Changing a nanobody against a MerR-type helix-turn-helix protein

The starting design is a nanobody set against the helices of a MerR-type helix-turn-helix (HTH) domain protein from a Porticoccaceae bacterium.

Target sequence: MRGSEMKQKYSIRQLRKHLDITARTIRYYEEIGILKGVKRNKAGSRLYSDWHINQIETIKKMKTSGLSLKQIMSFNAS

Starting nanobody: EVQLVESGGGTVQPGGSLRLSCEVSGTTLGVILQGWDRQAPGKQRELVATILDDGRKFYADSVKGRFAISRDKDKNTVYLEMNNLKPEDTAVYYCDVVVLIRGGRFVLISWGQGTQVTVSS

Numbering runs sequentially along each chain, not by an antibody scheme. All structures and binding effects here are computed predictions and should not be taken for laboratory results.

The nanobody's CDR3 loop lies along the target's Trp51, Asn54, Gln55, Thr58 and Met62, and joins CDR1 in touching the target's Phe75. CDR2 meets the target around Ser65 and Leu67. The binder's Asp37 and Asp96 form salt bridges with the target's Lys61, and its Arg45 pairs with the target's Glu57. Each candidate is built on, and compared with, the best design so far, called the baseline.

1. In CDR2, where the old side chain grazes the target's Leu67 and Gln71, the substitution is arginine 56 to glycine. How should this candidate rank in predicted binding? Level with the baseline, which stays. Gly56 makes no lasting contact, and some CDR3 contacts rearrange. The arginine probably contributes little.

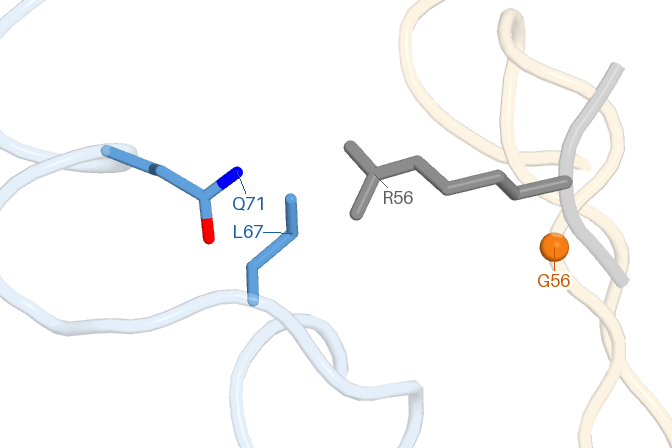
Arginine 56 to glycine near the target's Leu67 and Gln71, with the old side chain gray, the new residue orange and target residues blue. Only one of the repeated predictions is pictured each time, with dashes for its possible hydrogen bonds; the text goes by what most predictions agree on, which may be fewer bonds.

2. This candidate combines threonine 50 to glutamate in CDR2 with leucine 100 to tryptophan and isoleucine 109 to glutamine in CDR3. Thr50 hydrogen-bonds to the target's Ser65, and Leu100 touches its Phe75. Ile109 rests against the target's Glu57, Thr58 and Lys61, with backbone hydrogen bonds to Asn54 and Thr58. Is the candidate likely to bind better or worse? Worse, by prediction, so it is dropped. Glu50 trades its hydrogen bond for a salt bridge with the target's Lys61, and Trp100 bonds to the backbone of Phe75, but Gln109 loses steady contact. That loss is a plausible cause, though no substitution is tested alone.

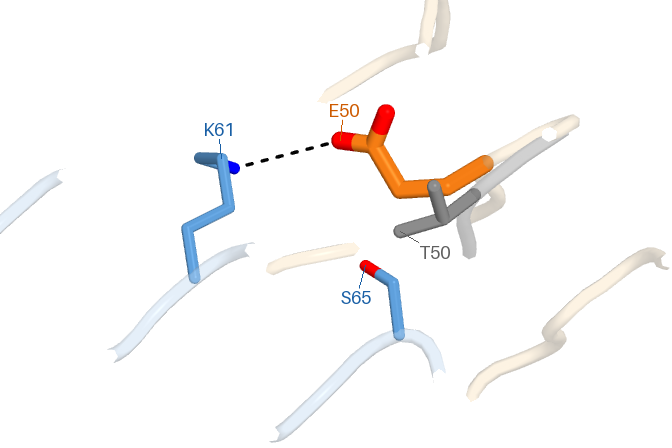
Threonine 50 to glutamate, with the target's Lys61 and Ser65.

3. Arg105 in CDR3 only brushes the target's Asn76. Would changing arginine 105 to histidine loosen the modelled grip? No, it stays about the same, and the baseline stands. His105 leans on the target's Ser78, at the end of the chain, where contact seems to add little.

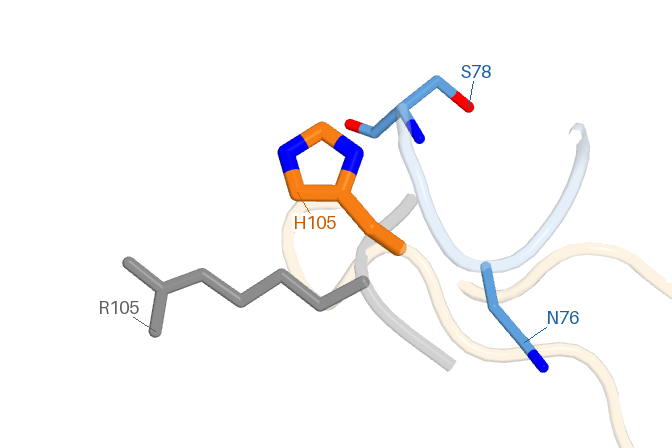
Arginine 105 to histidine, with the target's Asn76 and Ser78.

4. Gly104 in CDR3 lightly touches the target's Phe75. Does glycine 104 to aspartate improve, impair or maintain binding? It is predicted to maintain it, and is not adopted. Asp104 finds no steady partner, so its charge presumably remains in water.

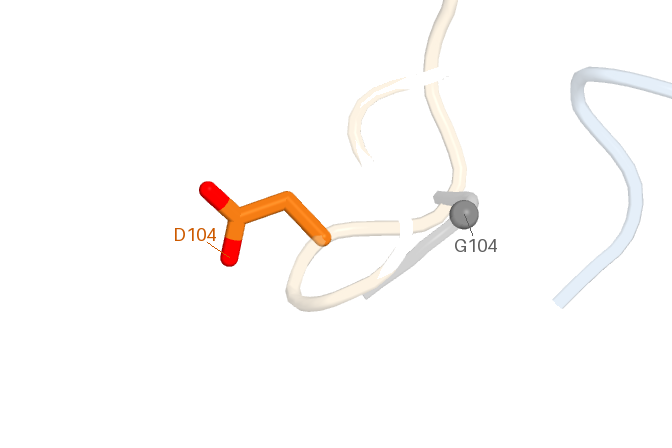
Glycine 104 to aspartate, with the old binder overlaid on the new pose and no target residue near enough to draw.

5. Ile32 in CDR1 sits against the target's Phe75. Where does isoleucine 32 to tryptophan rank? Below the baseline in predicted binding, so isoleucine stays. Trp32 still meets Phe75, as the binder's Phe106 now does too. The contacts do not explain the drop, although the double ring may be too bulky here.

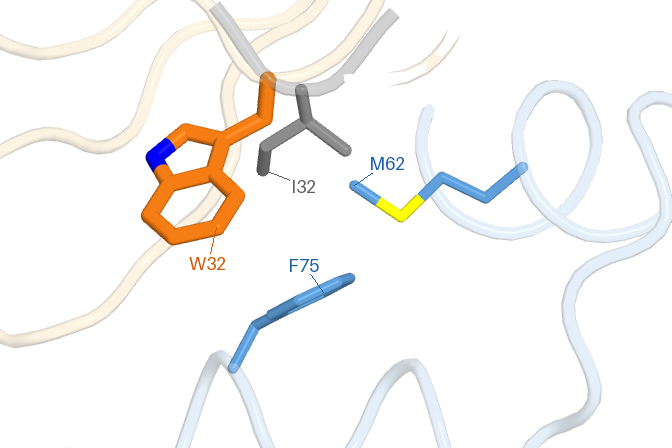
Isoleucine 32 to tryptophan, with the target's Met62 and Phe75.

6. Leu100 in CDR3 also lies against the target's Phe75. If you were choosing what to order, would you expect leucine 100 to tyrosine to bind better or worse? Neither, as the prediction is about the same, and leucine stays. Tyr100 keeps the contact, while the binder's Val98 loses touch with the target's Met62. A ring apparently offers no advantage.

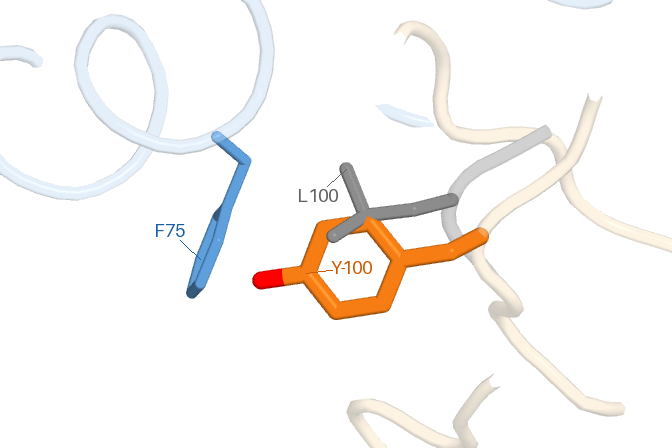
Leucine 100 to tyrosine, with the target's Phe75.

7. Val107 in CDR3 touches the target's Thr58, Met62 and Phe75, and its backbone hydrogen-bonds to Gln55. Would valine 107 to proline lose grip? No, the predicted grip tightens, and this becomes the baseline. Of those contacts, Pro107 keeps only Phe75, so they do not account for the gain. Proline restricts backbone rotation and may hold the loop in a shape suited to binding.

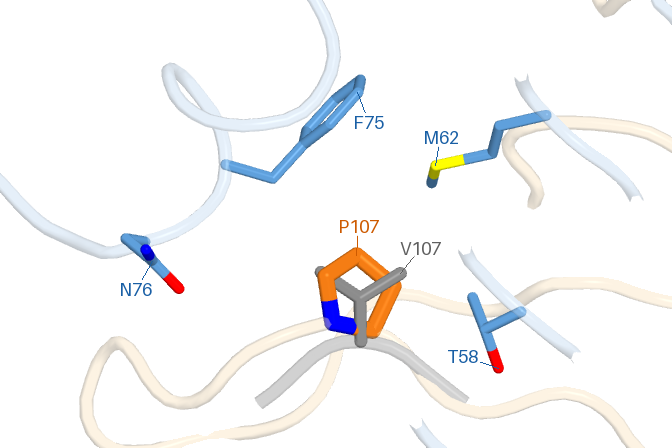
Valine 107 to proline, with the target's Thr58, Met62, Phe75 and Asn76.

8. Here phenylalanine 58 to tyrosine in CDR2 joins aspartate 96 to isoleucine and glycine 104 to glutamate in CDR3. In the baseline, Phe58 covers the target's Ser65 and Gly66, Asp96 pairs with its Lys61, and Gly104 skims its Phe75 and Ala77. Is binding improved, impaired or maintained? Maintained, by prediction, and none of these is kept. Tyr58 meets the target's Thr64, Glu104 grazes its Arg2 and Trp51, and the binder's Arg56 bonds to the backbone of the target's Gly66. Ile96 lies against Lys61, so nonpolar contact with the lysine's carbon chain may partly replace the salt bridge.

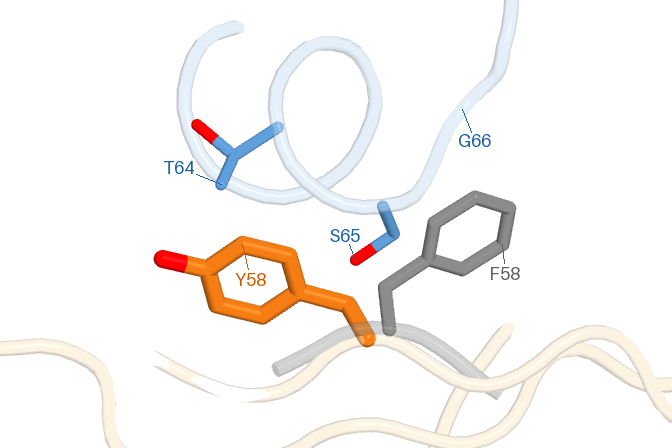
Phenylalanine 58 to tyrosine, with the target's Thr64, Ser65 and Gly66.

9. This candidate carries phenylalanine 58 to threonine in CDR2, plus phenylalanine 106 to valine and leucine 108 to serine in CDR3. Phe58 covers the target's Ser65 and Gly66. Phe106, in the current baseline, nestles among the target's Ile34, Thr58, Ile59, Met62, Ile72 and Asn76, while Leu108 skims its Trp51, Asn54 and Thr58. How should the candidate rank? Above the baseline in predicted binding, and all three substitutions carry forward.

Thr58 of the binder makes only glancing contact, but Ser108 hydrogen-bonds to the target's Asn54. Val106, Ile101 and Arg102 gather on the target's Trp51, and the backbone of Pro107 bonds to its Gln55. Smaller side chains may let CDR3 settle along this helix, though the credit cannot be divided among them.

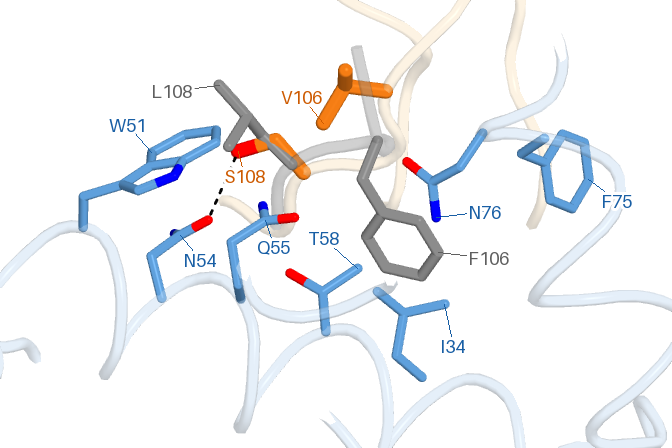
Phenylalanine 106 to valine and leucine 108 to serine, with target residues including Trp51, Asn54 and Gln55.

10. Ile32 in CDR1 now touches the target's Met62 and Phe75. Should isoleucine 32 to phenylalanine bind better or worse? Neither, according to the model, so isoleucine stays. Phe32 also reaches the target's Leu67, but the binder's Leu33 and Val98 lose Met62. Gains and losses may cancel.

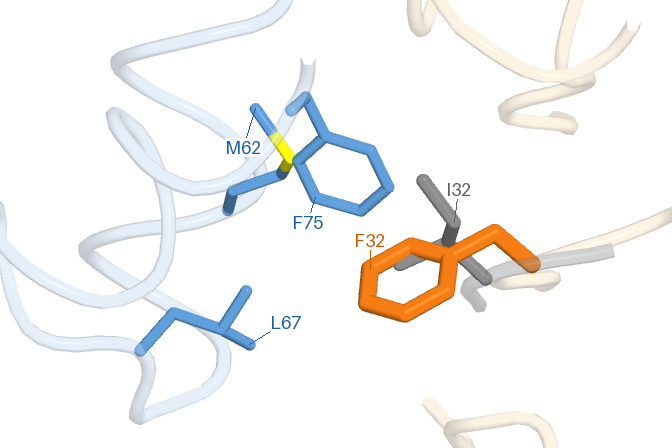
Isoleucine 32 to phenylalanine, with the target's Met62, Leu67 and Phe75.

11. Glycine 30 to arginine in CDR1 comes with glycine 104 to alanine and arginine 105 to proline in CDR3. Neither glycine has a steady contact, and Arg105 brushes the target's Phe75 and Asn76. Would the grip loosen? No, it is predicted to stay about the same, and the baseline stands. Arg30 finds no partner, Ala104 makes a backbone hydrogen bond to the target's Asn76, and Pro105 meets its Ile34. The binder's Ile101 and Arg102 leave the target's Trp51, and Pro107 loses its bond to Gln55, suggesting an even trade.

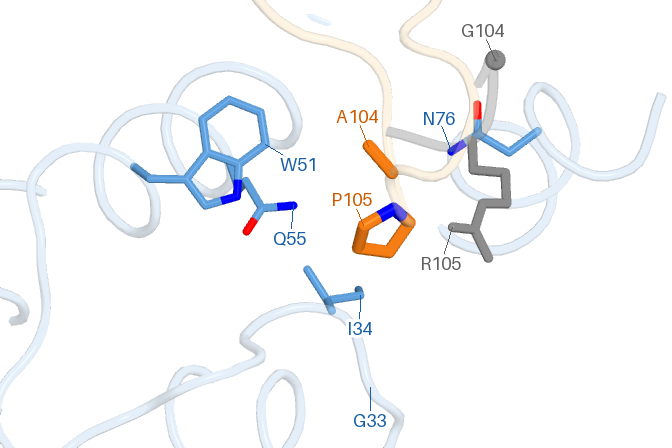
Arginine 105 to proline and glycine 104 to alanine, with the old binder overlaid on the new pose and target residues including Ile34, Trp51 and Asn76.

12. Lys57 in CDR2 has no lasting contact with the target. What does lysine 57 to leucine do to binding? It is expected to maintain it, and is not kept. Leu57 makes no contact either, so the position probably lies outside the interface.

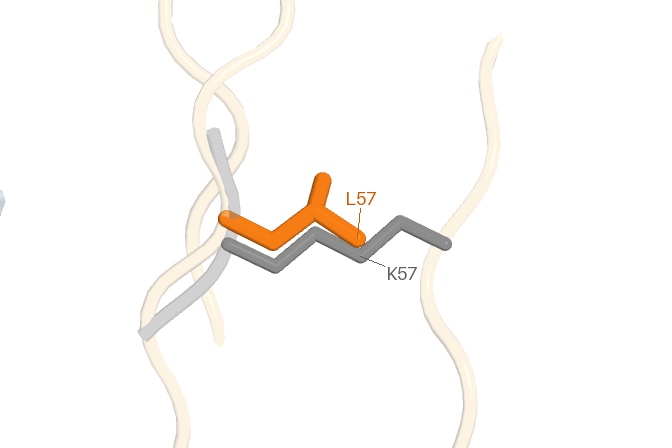
Lysine 57 to leucine, with no target residue near enough to draw.

13. Back in CDR1, against the target's Met62 and Phe75, where does isoleucine 32 to leucine rank? Level with the baseline in predicted binding, so nothing changes. Leu32 keeps Phe75 but loses Met62. The site seems to accept various nonpolar side chains smaller than tryptophan.

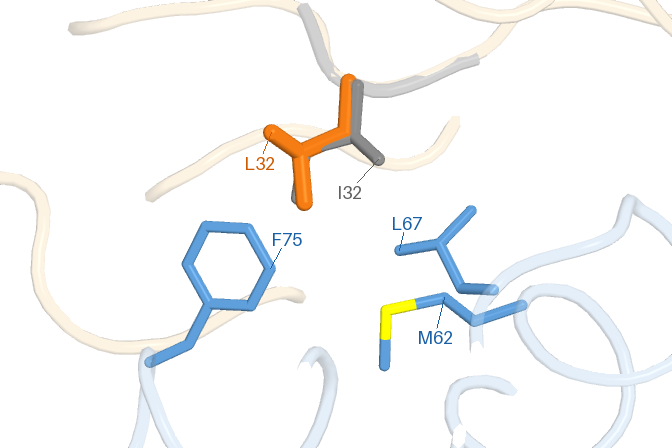
Isoleucine 32 to leucine, with the target's Met62, Leu67 and Phe75.

14. Valine 31 to threonine in CDR1 accompanies glycine 104 to alanine and arginine 105 to proline in CDR3. Of the old residues, only Arg105 makes even light contact, with the target's Phe75 and Asn76. Would this bind better or worse? Neither, by prediction, and the baseline is retained. Thr31 stays clear of the target, and Ala104 grazes its Ala77. Pro105 bonds backbone to backbone with Ala77 and takes over the target's Trp51 from Ile101, Arg102 and Val106. The loop tip appears to have several comparable arrangements.

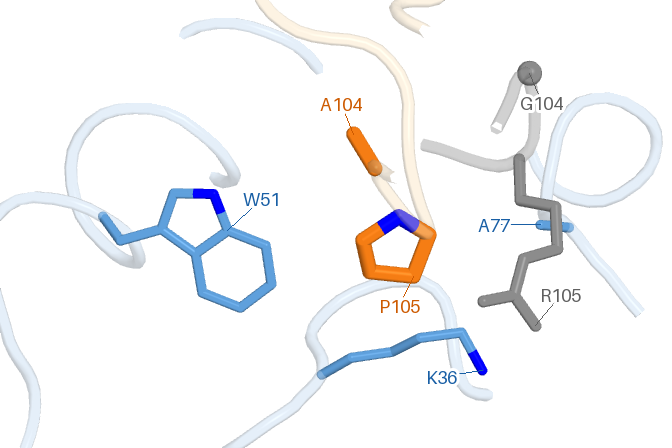
Arginine 105 to proline and glycine 104 to alanine, with the old binder overlaid on the new pose and the target's Lys36, Trp51 and Ala77.

15. Arg56 in CDR2 now skims the target's Gly66 and Gln71. Would arginine 56 to threonine weaken the hold? No, the computed hold is about the same, and arginine stays. Like glycine, threonine makes no steady contact here, again suggesting a peripheral position.

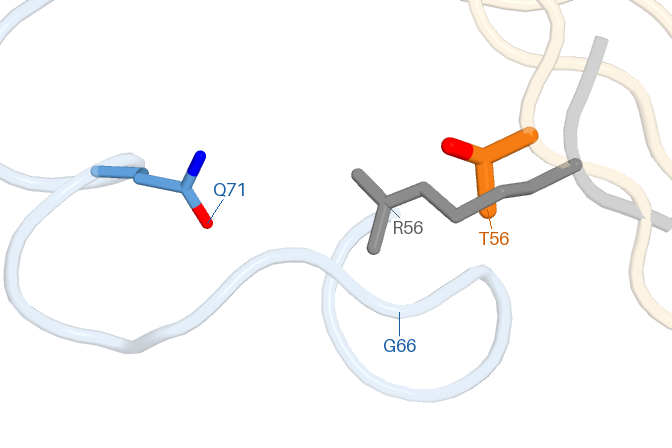
Arginine 56 to threonine, with the target's Gly66 and Gln71.

16. Within CDR3, this candidate combines aspartate 96 to alanine, leucine 100 to isoleucine and arginine 102 to glycine. The old residues meet the target's Lys61, Phe75 and Trp51, respectively. Is binding improved, impaired or maintained? It is predicted to be greatly impaired, and the candidate is discarded. Ile100 still touches Phe75, but the pose shifts, Ala96 and Gly102 lack steady contacts, and Ile101 and Val106 leave Trp51. Losing support at Lys61 and Trp51 together may be the cause, though no substitution is isolated.

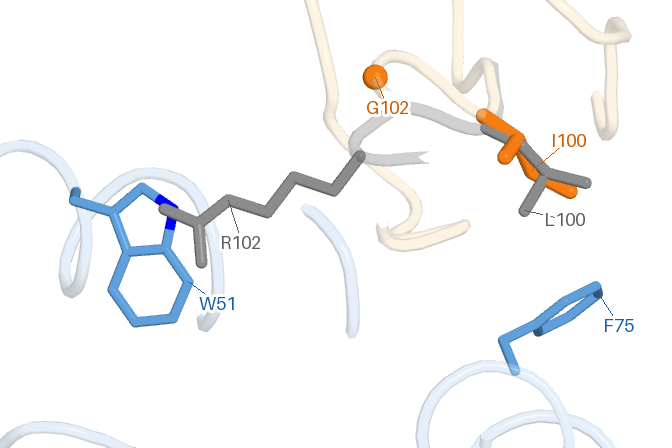
Leucine 100 to isoleucine and arginine 102 to glycine, with the target's Trp51 and Phe75.

The best design overall is candidate 9, carrying phenylalanine 58 to threonine, phenylalanine 106 to valine, valine 107 to proline and leucine 108 to serine. It is predicted to bind far better than the start, with moderate confidence in the modelled interface.

Final nanobody: EVQLVESGGGTVQPGGSLRLSCEVSGTTLGVILQGWDRQAPGKQRELVATILDDGRKTYADSVKGRFAISRDKDKNTVYLEMNNLKPEDTAVYYCDVVVLIRGGRVPSISWGQGTQVTVSS

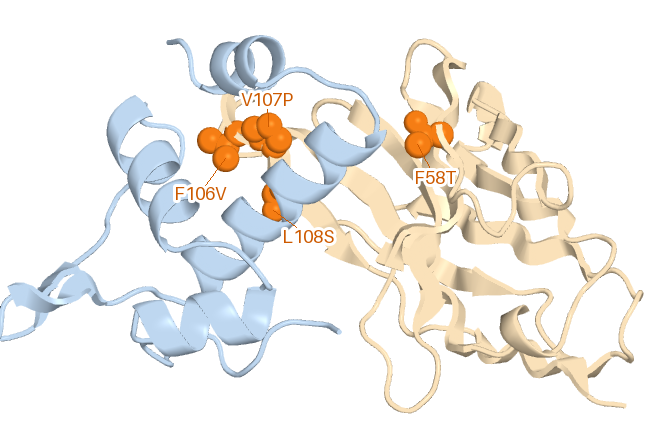
The whole final complex, with the target pale blue, the binder pale orange and side chains that differ from the start as orange spheres.

The predictions favor a binder whose CDR3 follows the helix running through the target's Trp51 to Ser65. Proline at binder position 107 is the only substitution that helps by itself. Val106 and Ser108 are favored as a set with the binder's Thr58, with Ser108 bonding to the target's Asn54 and positions 101, 102 and 106 covering its Trp51. The binder's Ile109 supplies nonpolar contact and backbone hydrogen bonds along the same helix.

Around the target's Met62 and Phe75, the models favor moderately sized nonpolar residues at binder positions 32, 33, 98 and 100. The target's Lys61 is met by the binder's Asp37 and Asp96, although isoleucine at 96 is tolerated in one combination, and the target's Ser65 by the hydroxyl of Thr50. The changes tried at binder positions 30, 31, 56, 57, 104 and 105 make little predicted difference. The predictions argue against tryptophan at 32 and, less specifically, against combinations that give up Ile109 or strip side chains from the target's Lys61 and Trp51 at once.